Biochemist: The target is a heme-binding protein from an Erysipelotrichaceae bacterium.

Target sequence: MMNFNEFLHVQALEMGLEAVRLVKERQWRRIGVRIILHDVLVFQYLMDGKNEDNYLQGKINVVKTTGLSSDEVYNRRAEFEHLLDKAEYCVSGGAVPIIVKGEVYGVIAISGMTQEKDHELAMEVLKNAYERVSA

Starting minibinder: GEDGTPDLEELREQVDRLDDPADQRELREIIRLYEEASRGGASAAERNALYRRLLRFQLKIERKEAAAAEEENQ

Backbone model:
Amino acid sequence: MMNFNEFLHVQALEMGLEAVRLVKERQWRRIGVRIILHDVLVFQYLMDGKNEDNYLQGKINVVKTTGLSSDEVYNRRAEFEHLLDKAEYCVSGGAVPIIVKGEVYGVIAISGMTQEKDHELAMEVLKNAYERVSA
Amino acid sequence: GEDGTPDLEELREQVDRLDDPADQRELREIIRLYEEASRGGASAAERNALYRRLLRFQLKIERKEAAAAEEENQ
Repeated sequence: MMNFNEFLHVQALEMGLEAVRLVKERQWRRIGVRIILHDVLVFQYLMDGKNEDNYLQGKINVVKTTGLSSDEVYNRRAEFEHLLDKAEYCVSGGAVPIIVKGEVYGVIAISGMTQEKDHELAMEVLKNAYERVSA
Repeated sequence: GEDGTPDLEELREQVDRLDDPADQRELREIIRLYEEASRGGASAAERNALYRRLLRFQLKIERKEAAAAEEENQ
């Protein structure tokens, strides 16, 4: 549904910083955020206390392989059972595709809270970015 | 739970509800491994492997329960 006409590196920066700001304002548990456009890491931040980034890449890999959010793949995990055999995947909510001109262009991934909150925050900052260019 | 850690008390209650002793043993083992991970500072990779094992186990149980419900309705 959120289909961008273009997606710039500065928008990735804005989304990443917003995710961290919202977690701090809401006093939520610390997170890590990673944003990849094509195969290029354009933003990453690990808040103090977030010591591992393995979940971030594992969730991103789910999105890149399936074209679906890691939350949707989790909800449909019976259809994606063979991903559970491979260490490079983390089938858990928190990674969302960034769609440009109808194609998966990038991924935003969040880790550190429950998978539901990780997914909801990723969706929220992406929706906010979309609204800024759709207004 | 946070960072993908399940609610271990819920899993312990699930053990009591399982019919197959082999399934009870597997879930007890998974719980034991999570408890060790909490005490031993397990890596993200180790926790993710345990998470995948738990997910695969729960899919197996869901399928068994669906099959049992189907047989009972016939």

Structural biologist: Every structure and every effect on binding here is a computed prediction, not a measurement.

Biochemist: Does A44→L/L59→A strengthen the binder's hold on the target?

Structural biologist: No, predicted binding gets far weaker. Both mutations are in the binder's third helix. Position 44 shifts from target E52 and N54 to D53 and Y55, while A59 only grazes the patch around target R77 and A78 that leucine covered. Binder N48 and R52 also lose hydrogen bonds to the target backbone, so the helix may sit less well. The starting design remains the parent.

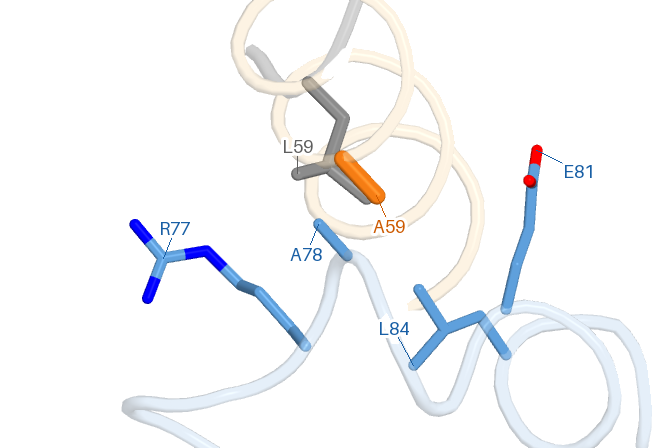
L59→A near target R77, A78, E81 and L84, with the old side chain gray, the new one orange and target residues blue. These views use one predicted model apiece and draw its polar contacts as dashes; the description keeps to bonds found in a majority of the models.

Biochemist: Would you keep the Y51→F/R63→F variant or drop it?

Structural biologist: Drop it; predicted binding suffers badly, and the binder can't be placed reliably. In the parent, Y51 hydrogen-bonds to the backbone of target V91, and R63 forms a salt bridge with target E81. Phenylalanine side chains can do neither, but I can't tell which loss matters.

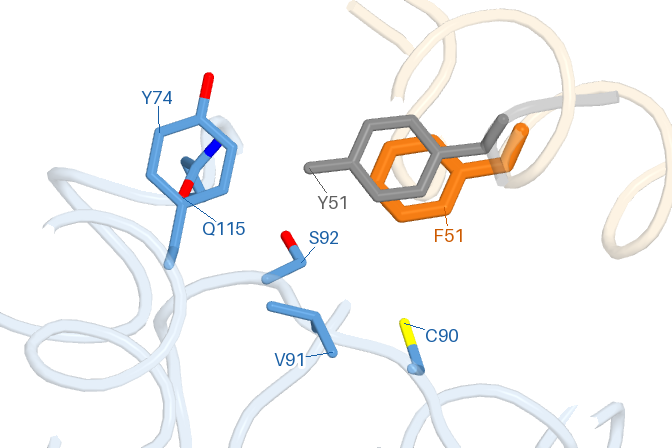
Y51→F near target Y74, V91 and S92.

Biochemist: How would G4→L/A44→S change the interaction?

Structural biologist: It is predicted to strengthen it, so this becomes the parent. G4, in the binder's N-terminal loop, had no consistent contact, whereas leucine rests against target Y55 and C90. S44 keeps target N54 and trades E52 for Y55. Enclosing that tyrosine with both loop and helix plausibly helps.

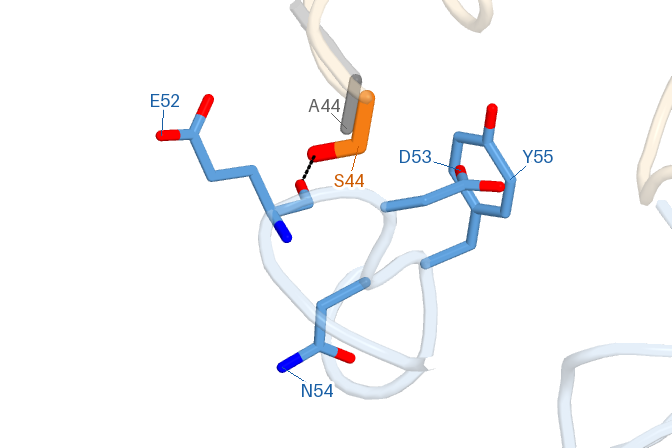
A44→S near target E52, N54 and Y55.

Biochemist: Consider D3→Y/S44→G/N48→H/R52→K. Does it raise, lower or preserve binding?

Structural biologist: It lowers predicted binding sharply, leaving no trustworthy pose. The parent's D3 hydrogen-bonds to target S111, G112 and M113, a polar site that may not accommodate tyrosine. N48 and R52 also bond to the target backbone, and glycine can loosen a helix, so there are several suspects.

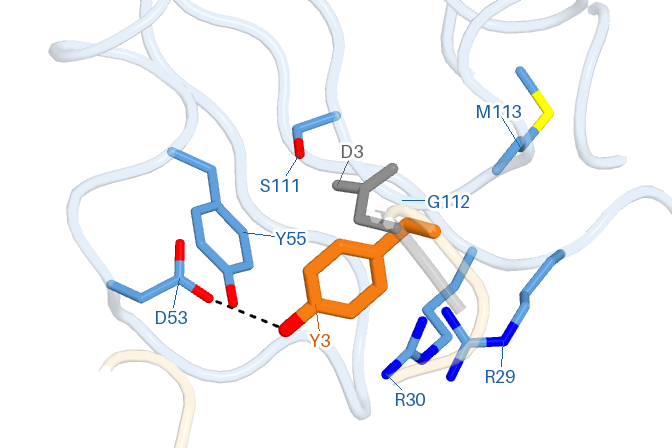
D3→Y near target S111, G112 and M113.

Biochemist: Does D3→N/R47→N/N48→L/Y51→L make the binder stickier?

Structural biologist: No, less sticky in the prediction. N3 keeps the bond to target S111, and N47 gains one to target Y55. But positions 3, 48 and 51 all lose hydrogen bonds to the target backbone, and L51 hardly reaches target V91 and S92, where the ring sat. Those losses probably outweigh the gain.

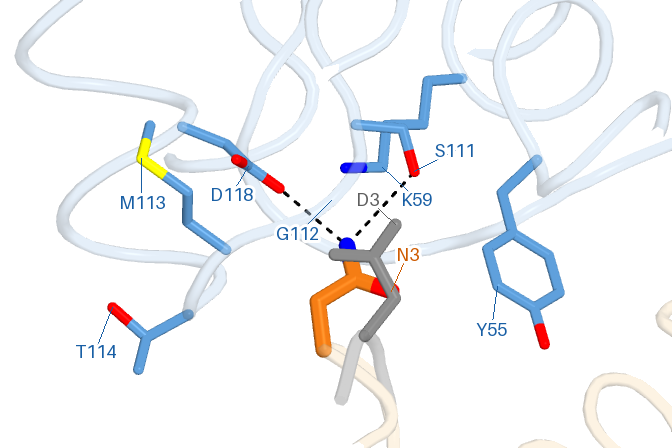
D3→N near target S111, G112, M113 and D118.

Biochemist: Which direction does affinity move with L4→A/Y51→Q/L55→M/R56→T?

Structural biologist: Steeply downward, as modelled, with no dependable pose. The parent's L55 nestles among target Y74, R77 and L84, and R56 pairs with target D85. The variant reshapes that core, removes the charge and the neighboring ring, and shortens L4, probably disturbing too much at once.

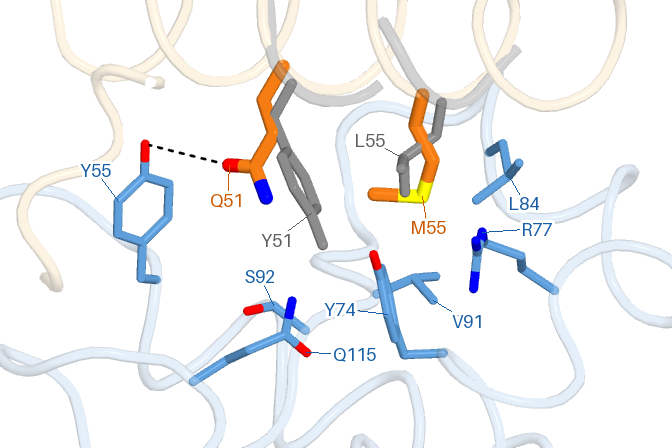
L55→M and Y51→Q near target Y74, R77, L84 and V91.

Biochemist: Does S44→E/R56→W strengthen binding?

Structural biologist: No, computed binding is much weaker. E44 gains a salt bridge with target K50 but lies close to the similarly charged target E52. W56 touches target E81 and L84 but cannot replace arginine's salt bridge to D85. Binder D3 and R52 each lose a hydrogen bond too, suggesting that the disturbance spreads.

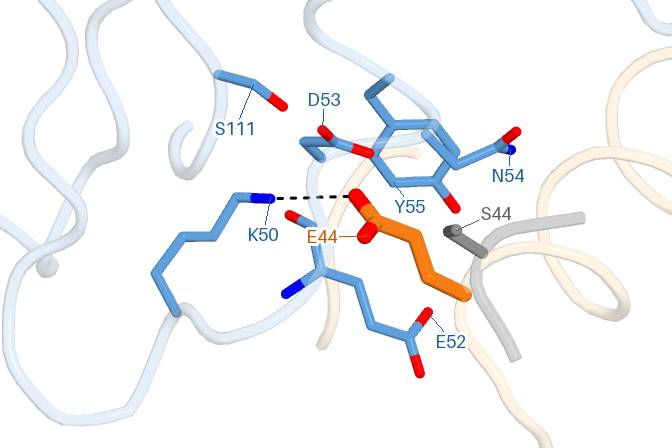
S44→E near target K50, E52 and Y55.

Biochemist: Keep or drop G1→P/E2→R/N48→K/L55→P?

Structural biologist: Drop it; predicted binding falls a long way, and no clear pose emerges. Proline at 55 likely distorts the helix where it meets target Y74, R77 and L84. R2 also puts a positive charge where E2 lay against target R29, and lysine may not reproduce N48's bonds to the target backbone.

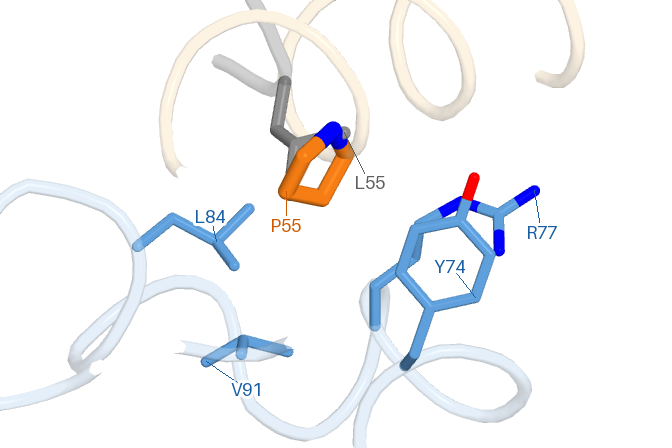
L55→P near target Y74, R77, L84 and V91.

Biochemist: What would R47→W/R63→E do to the interaction?

Structural biologist: It would weaken it, by the prediction. Tryptophan at 47 only brushes target Y55, as arginine did. E63 turns the salt bridge with target E81 into a meeting of negative charges, the likelier cause. The loop shifts as well: D3 pairs with target R29 and R30 but loses its bond to G112.

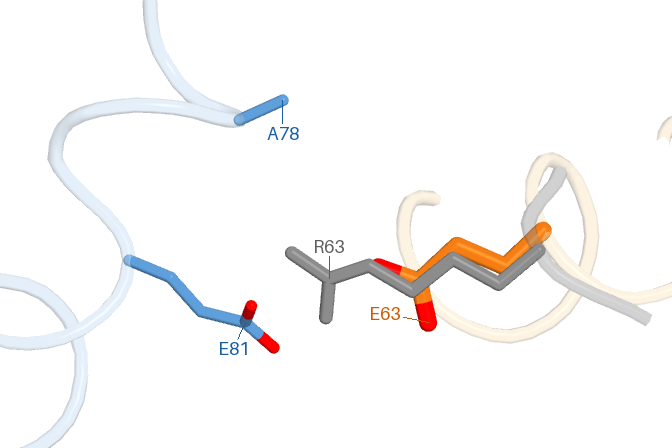
R63→E near target A78 and E81.

Biochemist: Consider G1→Y/S44→H/R47→W/R56→N. Is binding raised, lowered or preserved?

Structural biologist: Greatly lowered in the prediction, and the binder's placement is uncertain. G1 and R47 had only glancing contacts. Histidine may crowd the site S44 occupies by target N54 and Y55, and N56 lacks the charge to pair with target D85.

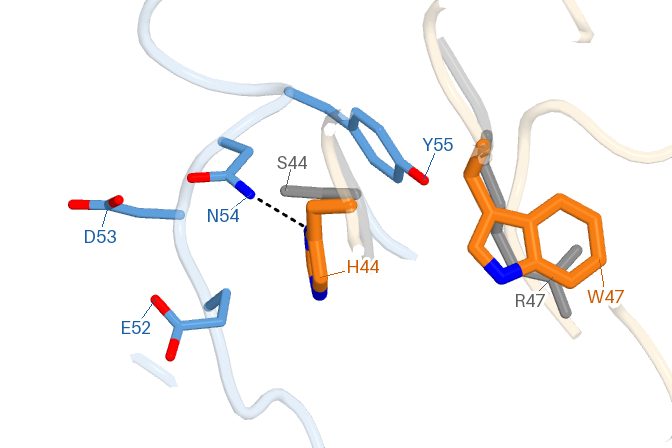
S44→H and R47→W near target N54 and Y55.

Biochemist: Is D3→E/R52→M/L55→K/L59→S any stickier?

Structural biologist: No, it is predicted to be far less sticky, without a convincing pose. Lysine at 55 would put a charge into a largely hydrophobic contact beside target R77. Glutamate may be too long for D3's hydrogen bonds, while M52 and S59 alter the contacts around target L84 and E81. None can be blamed individually.

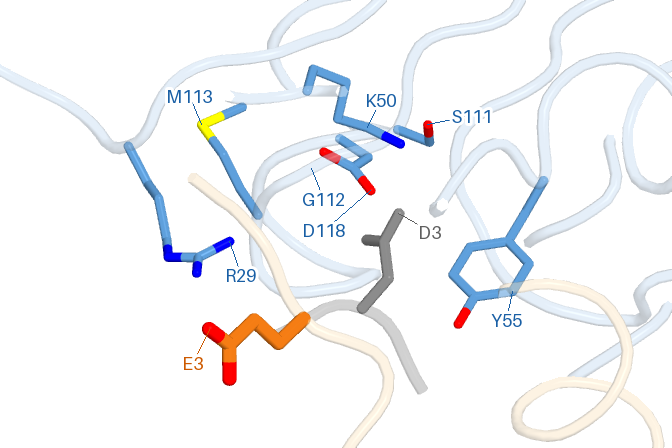
D3→E, laid onto the parent's pose, near target S111, G112, M113 and D118.

Biochemist: Where does affinity go with L4→A/L59→Q?

Structural biologist: Far downward in the model, again with no reliable pose. Alanine is too short to copy L4's contact with target Y55 and C90, and glutamine brings a polar group to where L59 met target R77, A78 and E81. Either could be responsible.

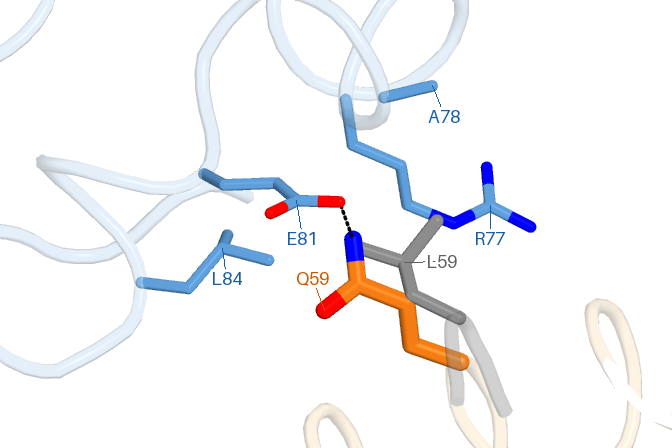
L59→Q near target R77, A78 and E81.

Biochemist: Does E2→Y/L4→W/R56→L/R63→N strengthen binding?

Structural biologist: No, predicted binding gets much weaker. The big loop residues Y2 and W4 merely skim the target, losing the closer contacts with its R29, Y55 and C90. L56 still touches target L84 and D85, and N63 has no lasting partner. The salt bridges to both target D85 and E81 are gone, which probably adds to the damage.

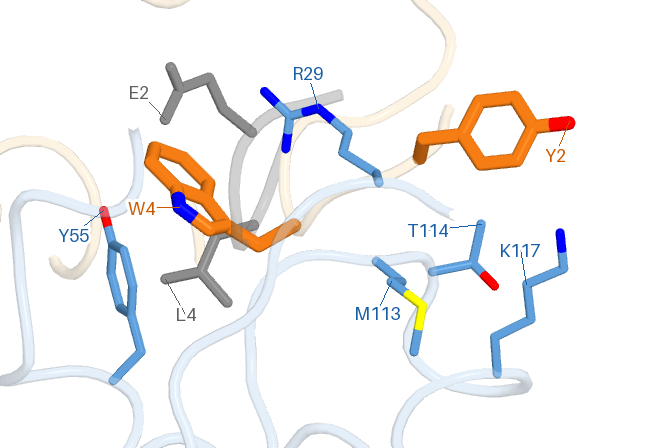
E2→Y and L4→W near target R29, Y55 and M113, with the old binder laid onto the new pose.

Biochemist: Would you keep D3→N/N48→H?

Structural biologist: Keep it; predicted binding improves, making it the new parent. Neutral N3 hydrogen-bonds to target D118, which aspartate may have repelled, and still bonds to S111 and M113. H48 keeps the bond to the backbone of target Y89 and lays its ring against Y55, A87 and C90. Both mutations appeared in poorer variants, so their companions evidently matter.

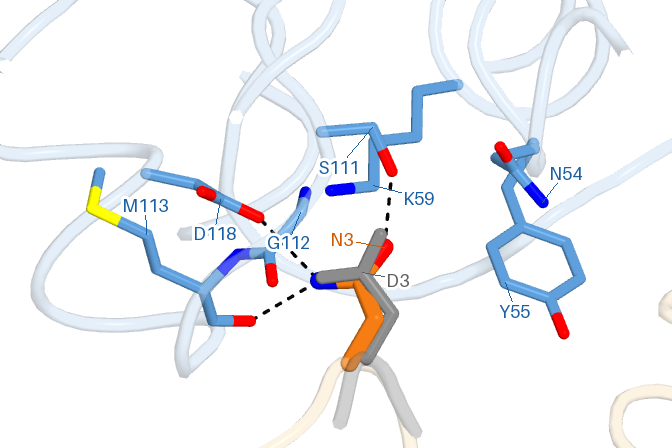
D3→N near target S111, M113 and D118.

Biochemist: How would E2→K/R52→Y/R56→E/R63→Y change the interaction?

Structural biologist: It is expected to weaken it severely, and no pose is credible. E2 paired with target R29, R56 with target E81 and D85, and R63 with E81. Reversing two of those charges and removing the third likely replaces attraction with repulsion. Y52 also adds bulk by target A87.

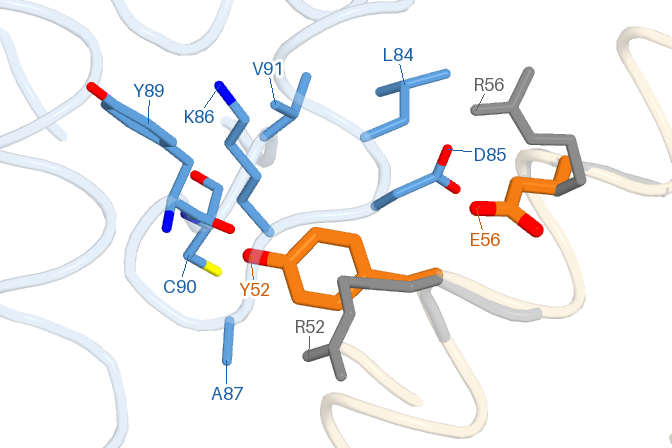
R52→Y and R56→E, laid onto the parent's pose, near target L84, D85 and A87.

Biochemist: Consider E2→G/Y51→F. Does it raise, lower or preserve binding?

Structural biologist: It roughly preserves predicted binding, and the parent stays. G2 gives up the salt bridge with target R29. F51 loses the bond to target V91, but its ring lies against target Y74 and S92. Neither that salt bridge nor the hydroxyl seems essential, which casts suspicion on R63→F in the earlier pairing with Y51→F.

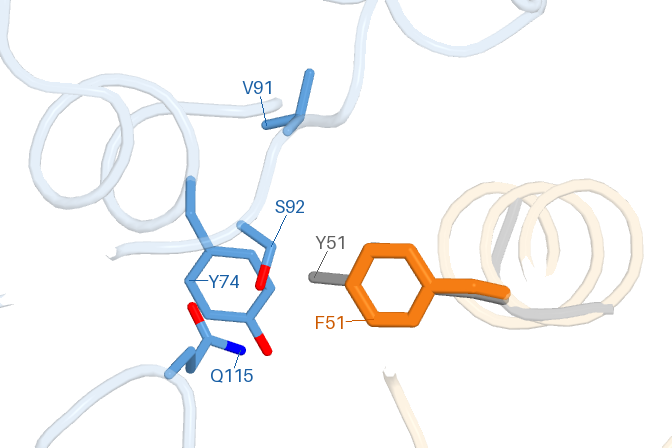
Y51→F near target Y74, V91 and S92.

Biochemist: Does E2→D/R63→K make it stickier?

Structural biologist: No, about equally sticky as computed, so the parent is unchanged. The shorter D2 scarcely reaches target R29, while K63 maintains the salt bridge with target E81. A positive charge at 63 appears to be enough.

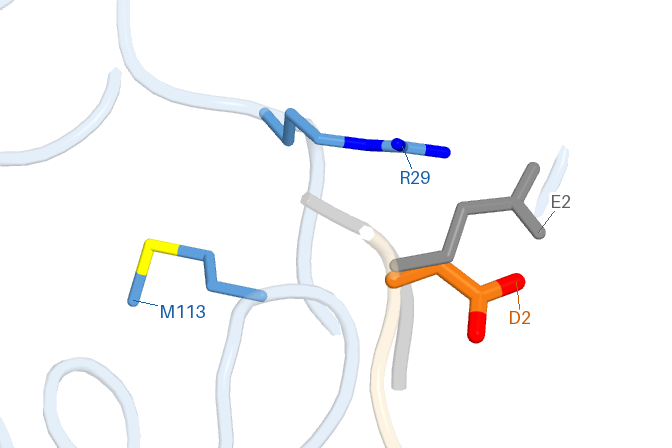
E2→D near target R29 and M113.

Biochemist: Which way does affinity move with E2→D/N3→D/K60→R?

Structural biologist: Upward in the prediction, and this becomes the parent. D2 makes only light contacts, and position 60 has no steady partner before or after. The restored D3 now forms a salt bridge with target K59 and hydrogen-bonds to target S92, S111, G112 and M113. That network may offset the nearby negative charge of target D118. Binder Y51 also gains a bond to target Q115.

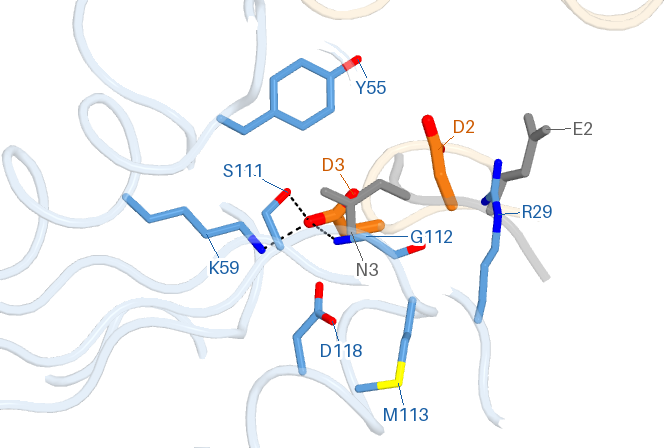
N3→D and E2→D near target R29, K59, S111 and D118.

Biochemist: Does Y51→F/R52→M/L59→A/E62→L strengthen binding?

Structural biologist: Yes, predicted binding strengthens, and all four are carried forward. F51 gives up its hydrogen bonds but fits against target Y74, V91 and S92. M52 lies along target L84, D85 and A87. A59 touches only target E81, while L62 exchanges a salt bridge with target R77 for packing against R77 and A78. Binder Q58 now bonds to R77, and L55 reaches V91. L62 may cover what the smaller residue at 59 vacates, which could explain why L59→A fares differently here.

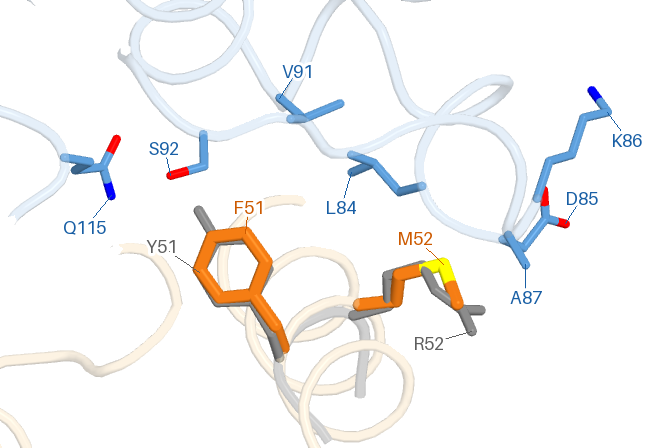
R52→M and Y51→F near target L84, A87, V91 and S92.

Biochemist: Which design is best overall?

Structural biologist: That last variant, predicted to bind far better than the start, with a confidently modelled interface.

Final sequence: GDDLTPDLEELREQVDRLDDPADQRELREIIRLYEEASRGGASSAERHALFMRLLRFQARILRKEAAAAEEENQ

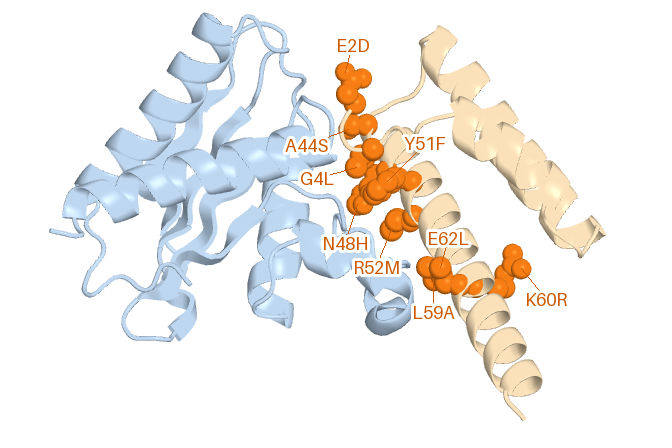
The final complex, with the target pale blue, the binder pale orange and side chains that differ from the start as orange spheres.

Biochemist: So what does this target want from a binder?

Structural biologist: The predictions favor a helix with a hydrophobic center: an aromatic ring at 51 against target Y74, V91 and S92, leucine at 55 against Y74, R77 and L84, methionine at 52, and a leucine at 59 or 62 covering target R77 and A78. They favor arginine at 56 and a positive charge at 63, near the target's acidic E81 and D85. At the helix's other end, they favor a small residue at 44 and a hydrogen bonder such as histidine at 48, facing the backbone of target Y89.

In the loop, the preference is for aspartate or asparagine at 3, bonding to target S111 and M113, and leucine at 4 against target Y55. Position 2 looks more forgiving.

They disfavor bulk at 44, acids at 56 or 63, proline or charge at 55, and much smaller or larger residues at 4. Since every variant combines mutations, each of these preferences is an inference.